The target is a bacterial protein containing the large domain of class I/class II aminotransferases, and the sequence used here may cover just one domain.

Target sequence: MFDMLASAGDLRDRLKENTRYFREQMTAAGFDIKPGVHPIVPVMIYDAPKAQAMAAALLEEGIYVTGFFYPVVPQGQARIRTQMSAAHTREHLDRAIAAFTKVGRKLGVIGG

The site of interest includes a helix bearing Gln52, Ala56, Leu59 and Glu60, followed by a loop from Tyr64 to Val72 that is rich in aromatic and other nonpolar residues. Nearby strands contribute Ile40, Pro42, Arg79 and Arg81.

The starting binder was a 77-residue minibinder: GPPAEANYISIMMPVGKYEVKFNIPAKNVKKYLPLFRRLQKANQKGDEAEAWRVVAELKKQPDVTVEEKPAAEDDDQ

This is the structural model for those sequences.
Amino acid sequence: MFDMLASAGDLRDRLKENTRYFREQMTAAGFDIKPGVHPIVPVMIYDAPKAQAMAAALLEEGIYVTGFFYPVVPQGQARIRTQMSAAHTREHLDRAIAAFTKVGRKLGVIGG
Amino acid sequence: GPPAEANYISIMMPVGKYEVKFNIPAKNVKKYLPLFRRLQKANQKGDEAEAWRVVAELKKQPDVTVEEKPAAEDDDQ
Repeated sequence: MFDMLASAGDLRDRLKENTRYFREQMTAAGFDIKPGVHPIVPVMIYDAPKAQAMAAALLEEGIYVTGFFYPVVPQGQARIRTQMSAAHTREHLDRAIAAFTKVGRKLGVIGG
Repeated sequence: GPPAEANYISIMMPVGKYEVKFNIPAKNVKKYLPLFRRLQKANQKGDEAEAWRVVAELKKQPDVTVEEKPAAEDDDQ
């Protein structure tokens, strides 16, 4: 019996679905997510101190992301870069979205 | 059997003109948080030499895989 090894196509489909879901949910939460389907998902913050504070708070909540800010990106274009994986479960994504939302509201990145 | 993919955490950090990706078993990531805080601080200060020193420290860890890629890729698409 050929076993349950995932095909390359199955992993790509899971990556696409995880990416779609994350982009949709983050947008619904009020974050500025550029249109697209790419599994690298920049969450635009613009303000470098807020992006830094948000990344630090997320790290303490077990969401391992970092801020990108000048000079790595242009001044005033700070963001948190996320990267989707085919291995992410819906539960992992929901935990990340909830943590982003909580921290984002606390820091004034999103309304609420 | 093969390790569950949910047992690894990937962390991407900018260092200089590179994107540096750290792959760490989820159960071990907490012990490296101080190093990641140092890296964040180094980046905040623009201290690239310190940032690379932290990367070197993480490379010494047997359970950490480090990948370095130029930051030329456009993530705004």

Each mutant was made from the current lead, the best design up to that point, and compared with it. Nothing here was measured; all structures and outcomes are computed predictions.

## Mutant 1: E5R+Q40L

Binder Glu5 lay in a loop and Gln40 in the helix. Neither had identifiable partners, because the starting design could not be placed reliably on the target. The pair had essentially no predicted effect on binding. The mutant's placement was also uncertain, and the starting design remained the current lead.

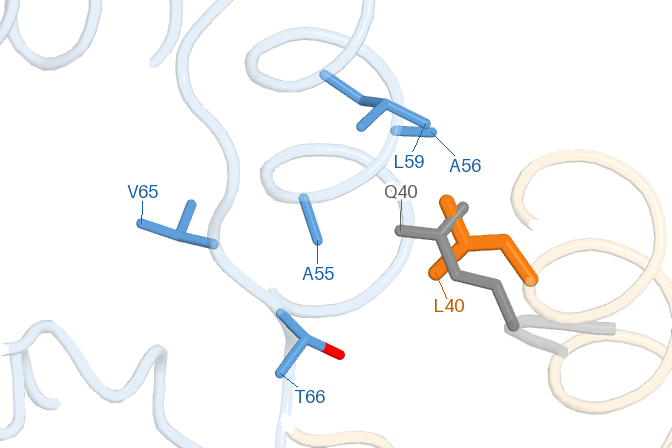
Q40L near target Ala55, Ala56 and Leu59, with the old side chain in gray, the new one in orange and target residues in blue. These views use one predicted model apiece and draw its polar contacts as dashes; the discussion ignores those that don't recur across predictions.

## Mutant 2: A6G+P14E+K21Q+D75Q

These substitutions altered binder Pro14 in the first strand, Lys21 in the second, and two loop residues, all without known contacts. They were expected to weaken binding and were dropped. No dependable pose emerged to explain why.

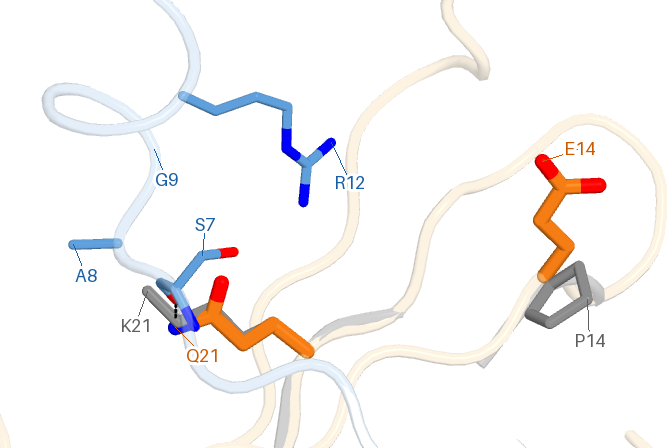
P14E and K21Q near target Ser7, Ala8, Gly9 and Arg12, with the old binder overlaid on the new pose.

## Mutant 3: I11F+V29I+Q44L+D76E

This set added nonpolar bulk to the binder's first strand and helix and lengthened an acidic residue in its tail. The modelled hold on the target was about unchanged. The binder still had no settled position, and the set was not kept.

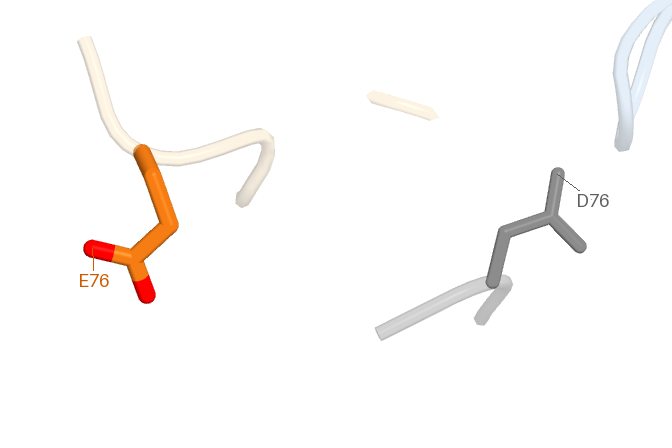
D76E, with the old binder overlaid on the new pose and no target residue close enough to draw.

## Mutant 4: E5Q+P14V+F36E+Q77E

Valine replaced binder Pro14, glutamate replaced Phe36 in the helix, and a loop residue changed near each end. The combination was predicted to be unfavorable and was discarded. Trading an aromatic ring for a charge may have disturbed the binder's own packing, but no trustworthy interface was available to interpret.

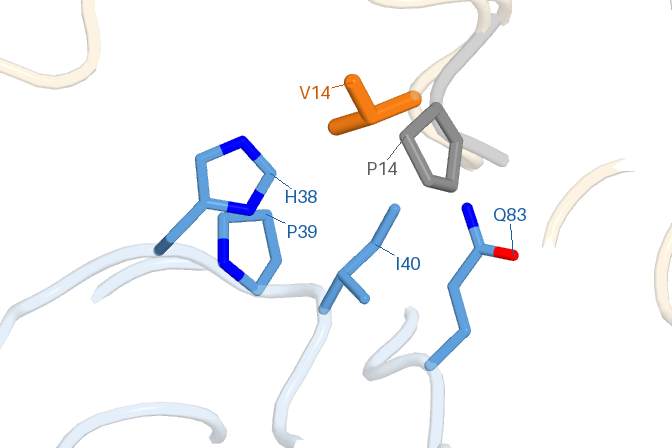
P14V near target His38, Pro39, Ile40 and Gln83, with the old binder overlaid on the new pose.

## Mutant 5: I11V+R37Q+Q40R+Q77S

Here a positive charge moved about one turn along the binder's helix, while Ile11 and Gln77 became smaller. Binding was expected to weaken, so the current lead stayed. With neither design docked convincingly, the cause remained unknown.

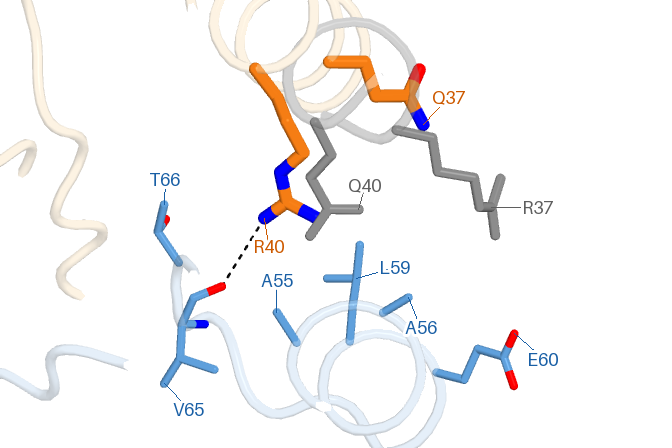
Q40R and R37Q near target Ala55, Ala56, Leu59 and Glu60.

## Mutant 6: A6L

Binder Ala6, in the opening loop and without an assigned partner, became the larger leucine. The predicted hold stayed much the same. The extra nonpolar surface did not settle the pose, and alanine was retained.

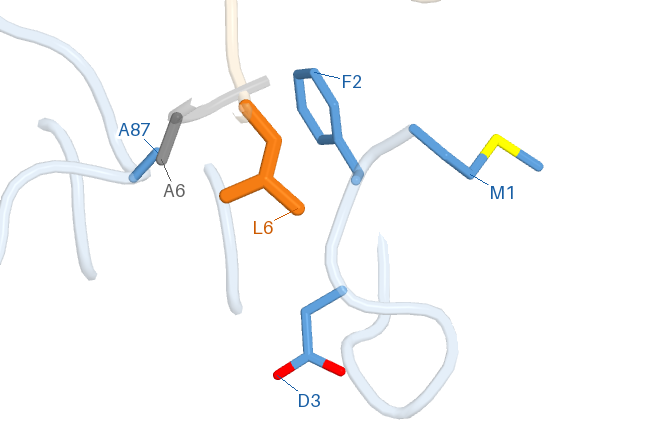
A6L near target Met1, Phe2, Asp3 and Ala87, with the old binder overlaid on the new pose.

## Mutant 7: P14V+E73L+D75Y+Q77E

Binder Pro14 again became valine, two acidic tail residues became leucine and tyrosine, and the last residue became glutamate. None had a defined contact beforehand. The prediction was strongly favorable, and this mutant became the current lead.

The binder now had a defined pose, with its Val14 against target Phe68. Its Leu73, Tyr75 and Glu77 only grazed target Val72, Arg81 and Lys34, respectively. Valine suits both a strand and an aromatic neighbor, and a less polar tail may have suited this surface too. No single substitution can take the credit, however: P14V and Q77E had both appeared in mutant 4, which fared poorly.

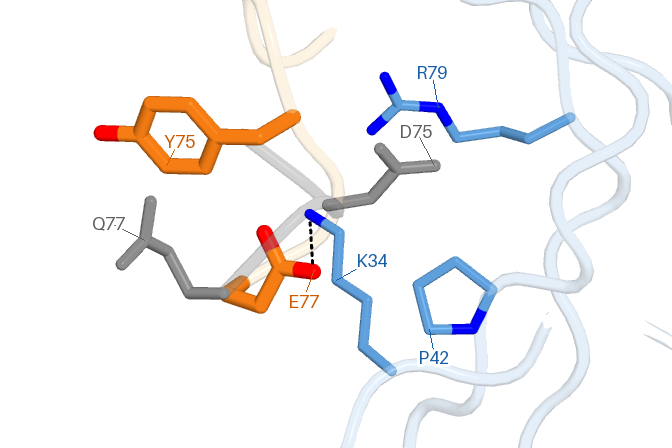
D75Y and Q77E near target Lys34, Pro42 and Arg79, with the old binder overlaid on the new pose.

## Mutant 8: S10I

Ser10, in the binder's first strand, made only glancing contact with target Tyr64. S10I was expected to weaken binding and was not kept. Isoleucine made no more of that contact, while binder Met12 lost its packing against target Thr66 and binder Asn43 lost its backbone hydrogen bond to target Gln52. The bulkier residue may have shifted the binder's seating.

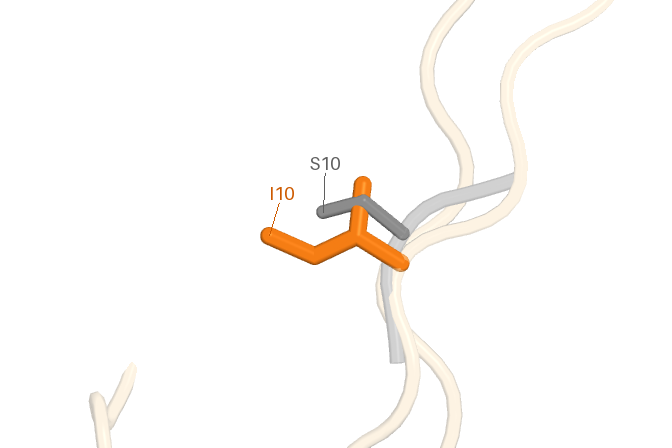
S10I, with no target residue close enough to draw.

## Mutant 9: A72N

Binder Ala72, in the tail, lightly brushed target Val72 and Arg81. With A72N the modelled hold tightened, giving a new current lead. Binder Asn72 made a backbone hydrogen bond to target Arg81. Binder Val14 and Leu73 both gained packing against target Val72, and the leucine also reached target Phe68. The polar link plausibly steadied the tail and helped these nonpolar groups meet.

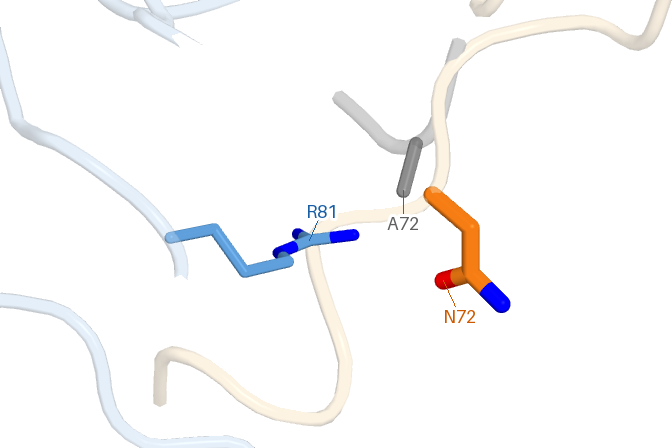
A72N beside target Arg81.

## Mutant 10: R37K+L73F

Arg37 in the binder's helix formed a salt bridge with target Glu60, and binder Leu73 rested on target Phe68, Val72 and Val73. The pair of substitutions was predicted to be highly unfavorable and was dropped.

Lysine kept the salt bridge, but phenylalanine missed target Phe68. Binder Gln40 gained a hydrogen bond to the backbone of target Ala55, while binder Asn43 lost its bond to target Gln52. A rigid ring may have fitted less well than leucine, or the shorter lysine may have shifted the helix; the two effects were not separated.

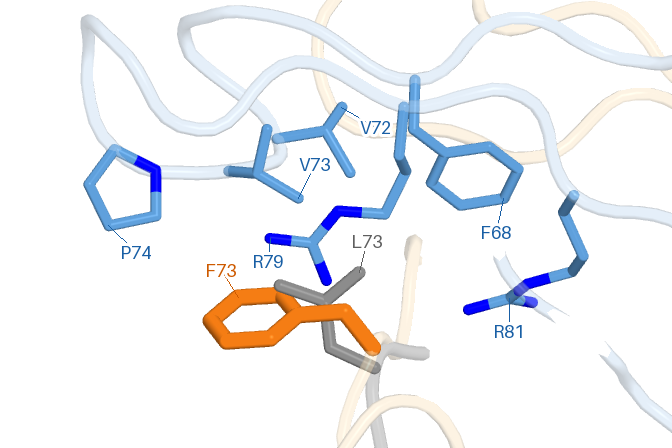
L73F among target Phe68, Val72, Val73 and Arg81.

## Mutant 11: E5Q+N43L

Binder Glu5 had no lasting target contact, whereas Asn43, in the binder's helix, made a backbone hydrogen bond to target Gln52 and lay against target Phe69. The substitutions were expected to weaken binding greatly and were rejected. Leucine preserved both contacts and binder Gln5 still had none, so the contacts did not explain the drop.

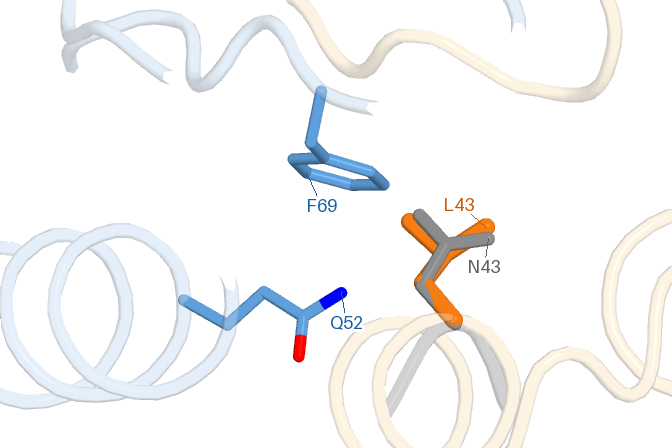
N43L beside target Gln52 and Phe69.

## Mutant 12: L33E

Binder Leu33 met target Leu59 in a nonpolar contact between helices. With L33E the predicted hold loosened sharply, and leucine was retained. The mutant could no longer be placed reliably. Burying glutamate against a leucine would strip water from its charge without offering a partner, which is a likely reason.

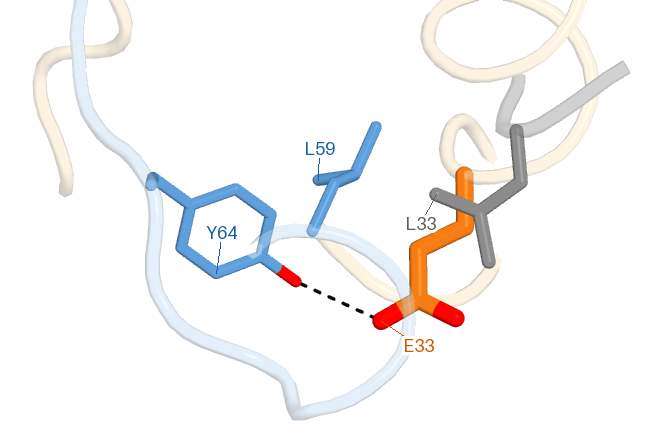
L33E near target Leu59 and Tyr64.

## Mutant 13: R37E

This substitution reversed the charge of binder Arg37, the salt-bridge partner of target Glu60. It was computed to be very unfavorable and was discarded. The defined pose disappeared, probably because an attraction had become a repulsion between two carboxylates. Unlike mutant 10, this one isolated position 37.

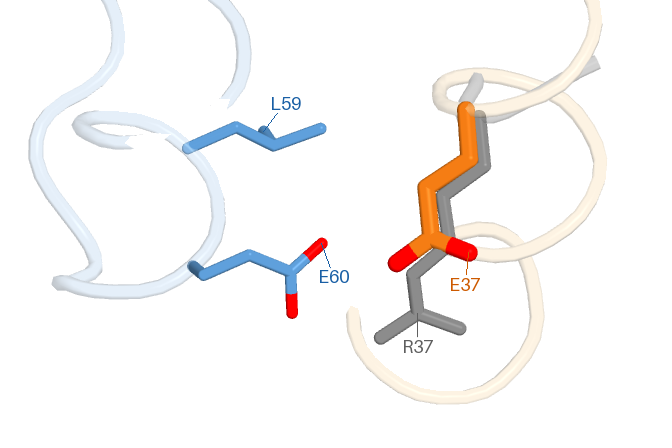
R37E near target Leu59 and Glu60, with the mutant overlaid on the earlier design's pose.

## Mutant 14: V14R+K17L

Binder Val14 nestled among target Phe68, Phe69 and Val72, and Lys17, in the following binder loop, leaned on target Pro71. The pair was expected to weaken binding severely and was not kept. No reliable pose survived. A long, charged arginine seems ill suited to that nonpolar patch, although replacing the lysine could also have contributed.

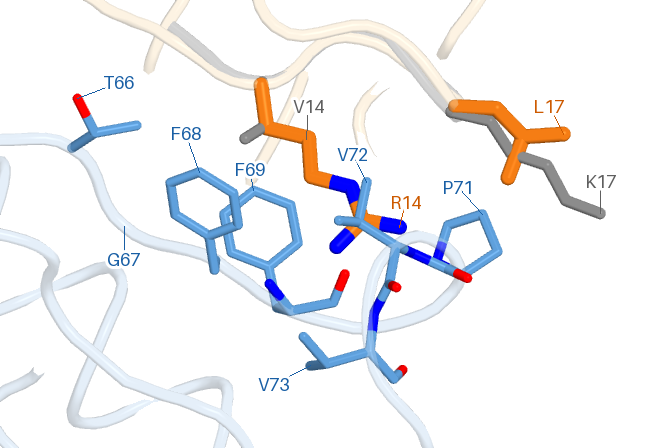
V14R and K17L near target Phe68, Phe69, Pro71 and Val72, with the mutant overlaid on the earlier design's pose.

## Mutant 15: V14P+K21E+L73E+Y75D

Three binder residues reverted to their starting identities: Val14 and Leu73, which both touched target Phe68 and Val72, and Tyr75, which lay on target His38 and Ile40. Binder Lys21 had no steady partner. The modelled hold became far looser, and the current lead stood. Placement was uncertain again, consistent with at least one of the three reverted positions having helped to establish the pose, though K21E complicated that inference.

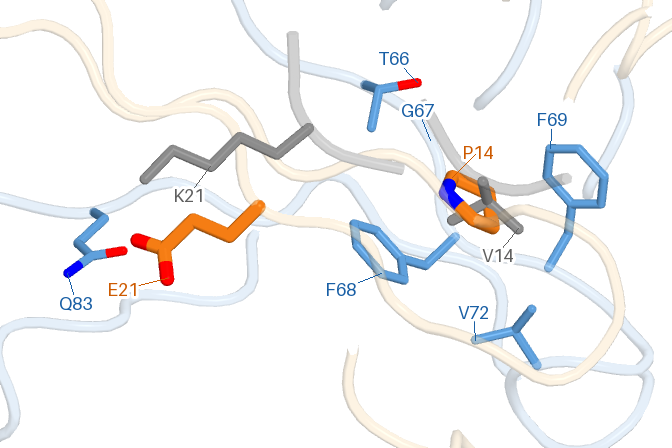
V14P and K21E with target Thr66, Phe68, Phe69 and Val72.

## Mutant 16: M12P+K69R

Met12, in the binder's first strand, made a backbone hydrogen bond to target Thr66 and packed against target Thr66 and Phe68. Binder Lys69, in the third strand, had no consistent contact. The prediction was strongly favorable, and the mutant became the current lead.

Binder Pro12 lay across target Tyr64, Val65 and Thr66. Binder Val14 now made the backbone hydrogen bond to target Thr66, while losing contact with target Val72. Proline lacks a backbone NH and often disrupts strands, but here its compact ring may have seated the strand more neatly along the target loop. Binder Arg69 sat near target Arg81, a pairing of like charges with no obvious benefit. The contacts thus pointed toward M12P, but neither substitution was tested alone.

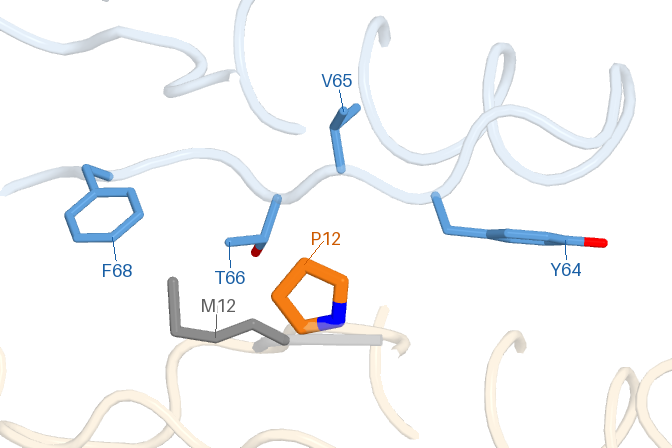
M12P beside target Tyr64, Val65, Thr66 and Phe68.

## Mutant 17: Q40E+Y75L

Binder Gln40 rested on target Ala56, and binder Tyr75 on target Ile40. The substitutions were expected to weaken binding greatly and were dropped. Both contacts persisted, and the new leucine also reached target Arg81, so no lost contact explained the result. A new charge against alanine or the removal of tyrosine's broad ring might have been costly.

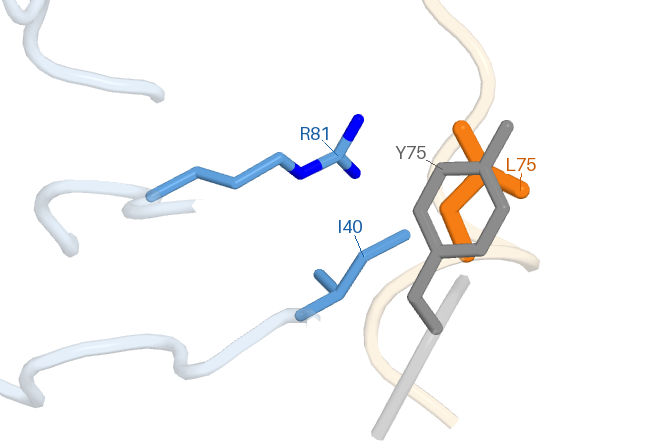
Y75L beside target Ile40 and Arg81.

## Mutant 18: P2A

Pro2, near the binder's amino terminus, had no persistent target contact. With P2A the predicted hold was essentially unchanged, and the current lead was kept. Alanine found no partner either, as would be expected for a position outside the interface.

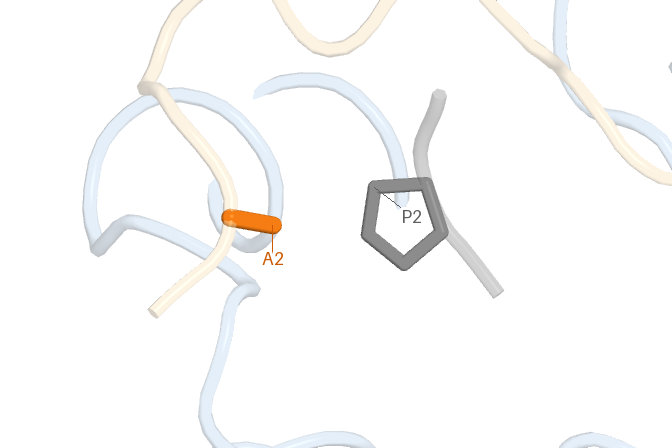
P2A, with the old binder overlaid on the new pose and no target residue close enough to draw.

## Mutant 19: E5D+I9L+P12T+Q44L

Binder Ile9 touched target Tyr64, binder Pro12 spanned target Tyr64 to Thr66, and binder Gln44 lay against target Gln52. Binder Glu5 had no regular partner. The set was predicted to be highly unfavorable and was rejected.

Both leucines kept their predecessors' contacts, with binder Leu44 adding a backbone hydrogen bond to target Gln52, and the aspartate stayed unengaged. Binder Thr12, however, touched only target Thr66. Binder Val14 lost its hydrogen bond to that residue, and binder Lys17 left target Pro71. This suggested that removing proline had unseated the strand, although the other substitutions could share responsibility.

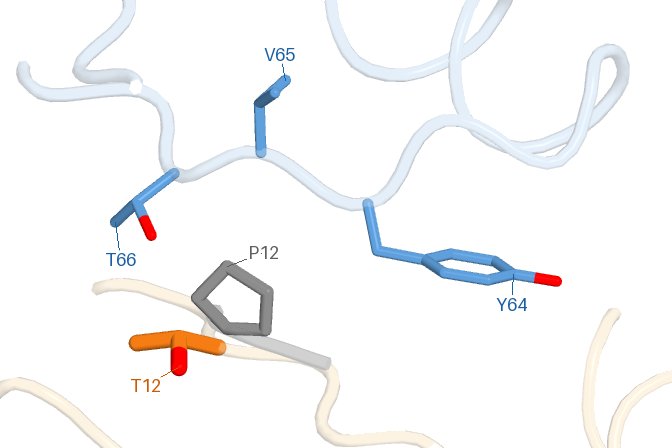
P12T beside target Tyr64, Val65 and Thr66.

## The final design and what the target wants

The best design was mutant 16, which carried M12P+P14V+K69R+A72N+E73L+D75Y+Q77E. It had a confidently modelled interface and was predicted to bind far better than the starting binder.

Final sequence: GPPAEANYISIPMVVGKYEVKFNIPAKNVKKYLPLFRRLQKANQKGDEAEAWRVVAELKKQPDVTVEERPANLDYDE

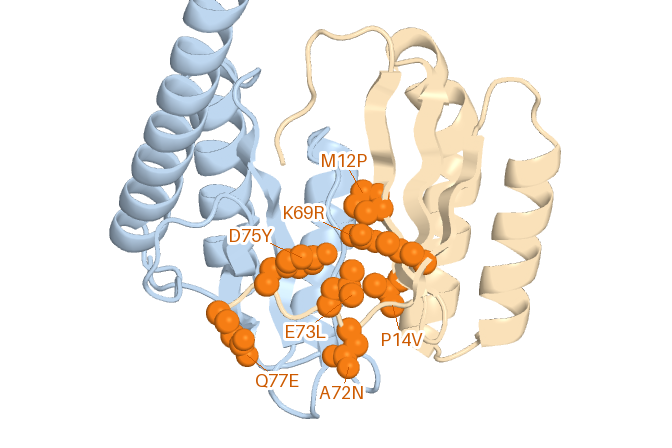
The final complex, with the target in pale blue, the binder in pale orange and side chains that differ from the start as orange spheres.

The predictions favor a nonpolar binder strand laid along the target's aromatic loop. Binder Ile9, Ile11 and Pro12 cover target Tyr64, while a compact valine at 14 meets target Phe68 and makes a backbone hydrogen bond to target Thr66. Just beyond, binder Lys17 rests on target Pro71, and binder Glu19 pairs with target Arg81.

On the binder's helix, single substitutions give the clearest guidance: the predictions favor a nonpolar leucine at 33 against target Leu59 and a positive arginine at 37 opposite target Glu60. Neutral amides at 40, 43 and 44 also appear preferable, though that evidence comes from combined substitutions.

In the tail, the favored residues are Asn72, Leu73 and Tyr75, although the first two showed no steady contacts in the final model. There, binder Tyr75 covers target Ile40, and binder Asp76 forms a salt bridge with target Arg79.

The predictions argue against acidic residues at binder positions 33 and 37 and against isoleucine at 10. Less directly, they disfavor charge or proline at 14, threonine at 12, and acids at 73 and 75. Added nonpolar bulk was no general remedy, and seemed to help only where its shape fitted the target.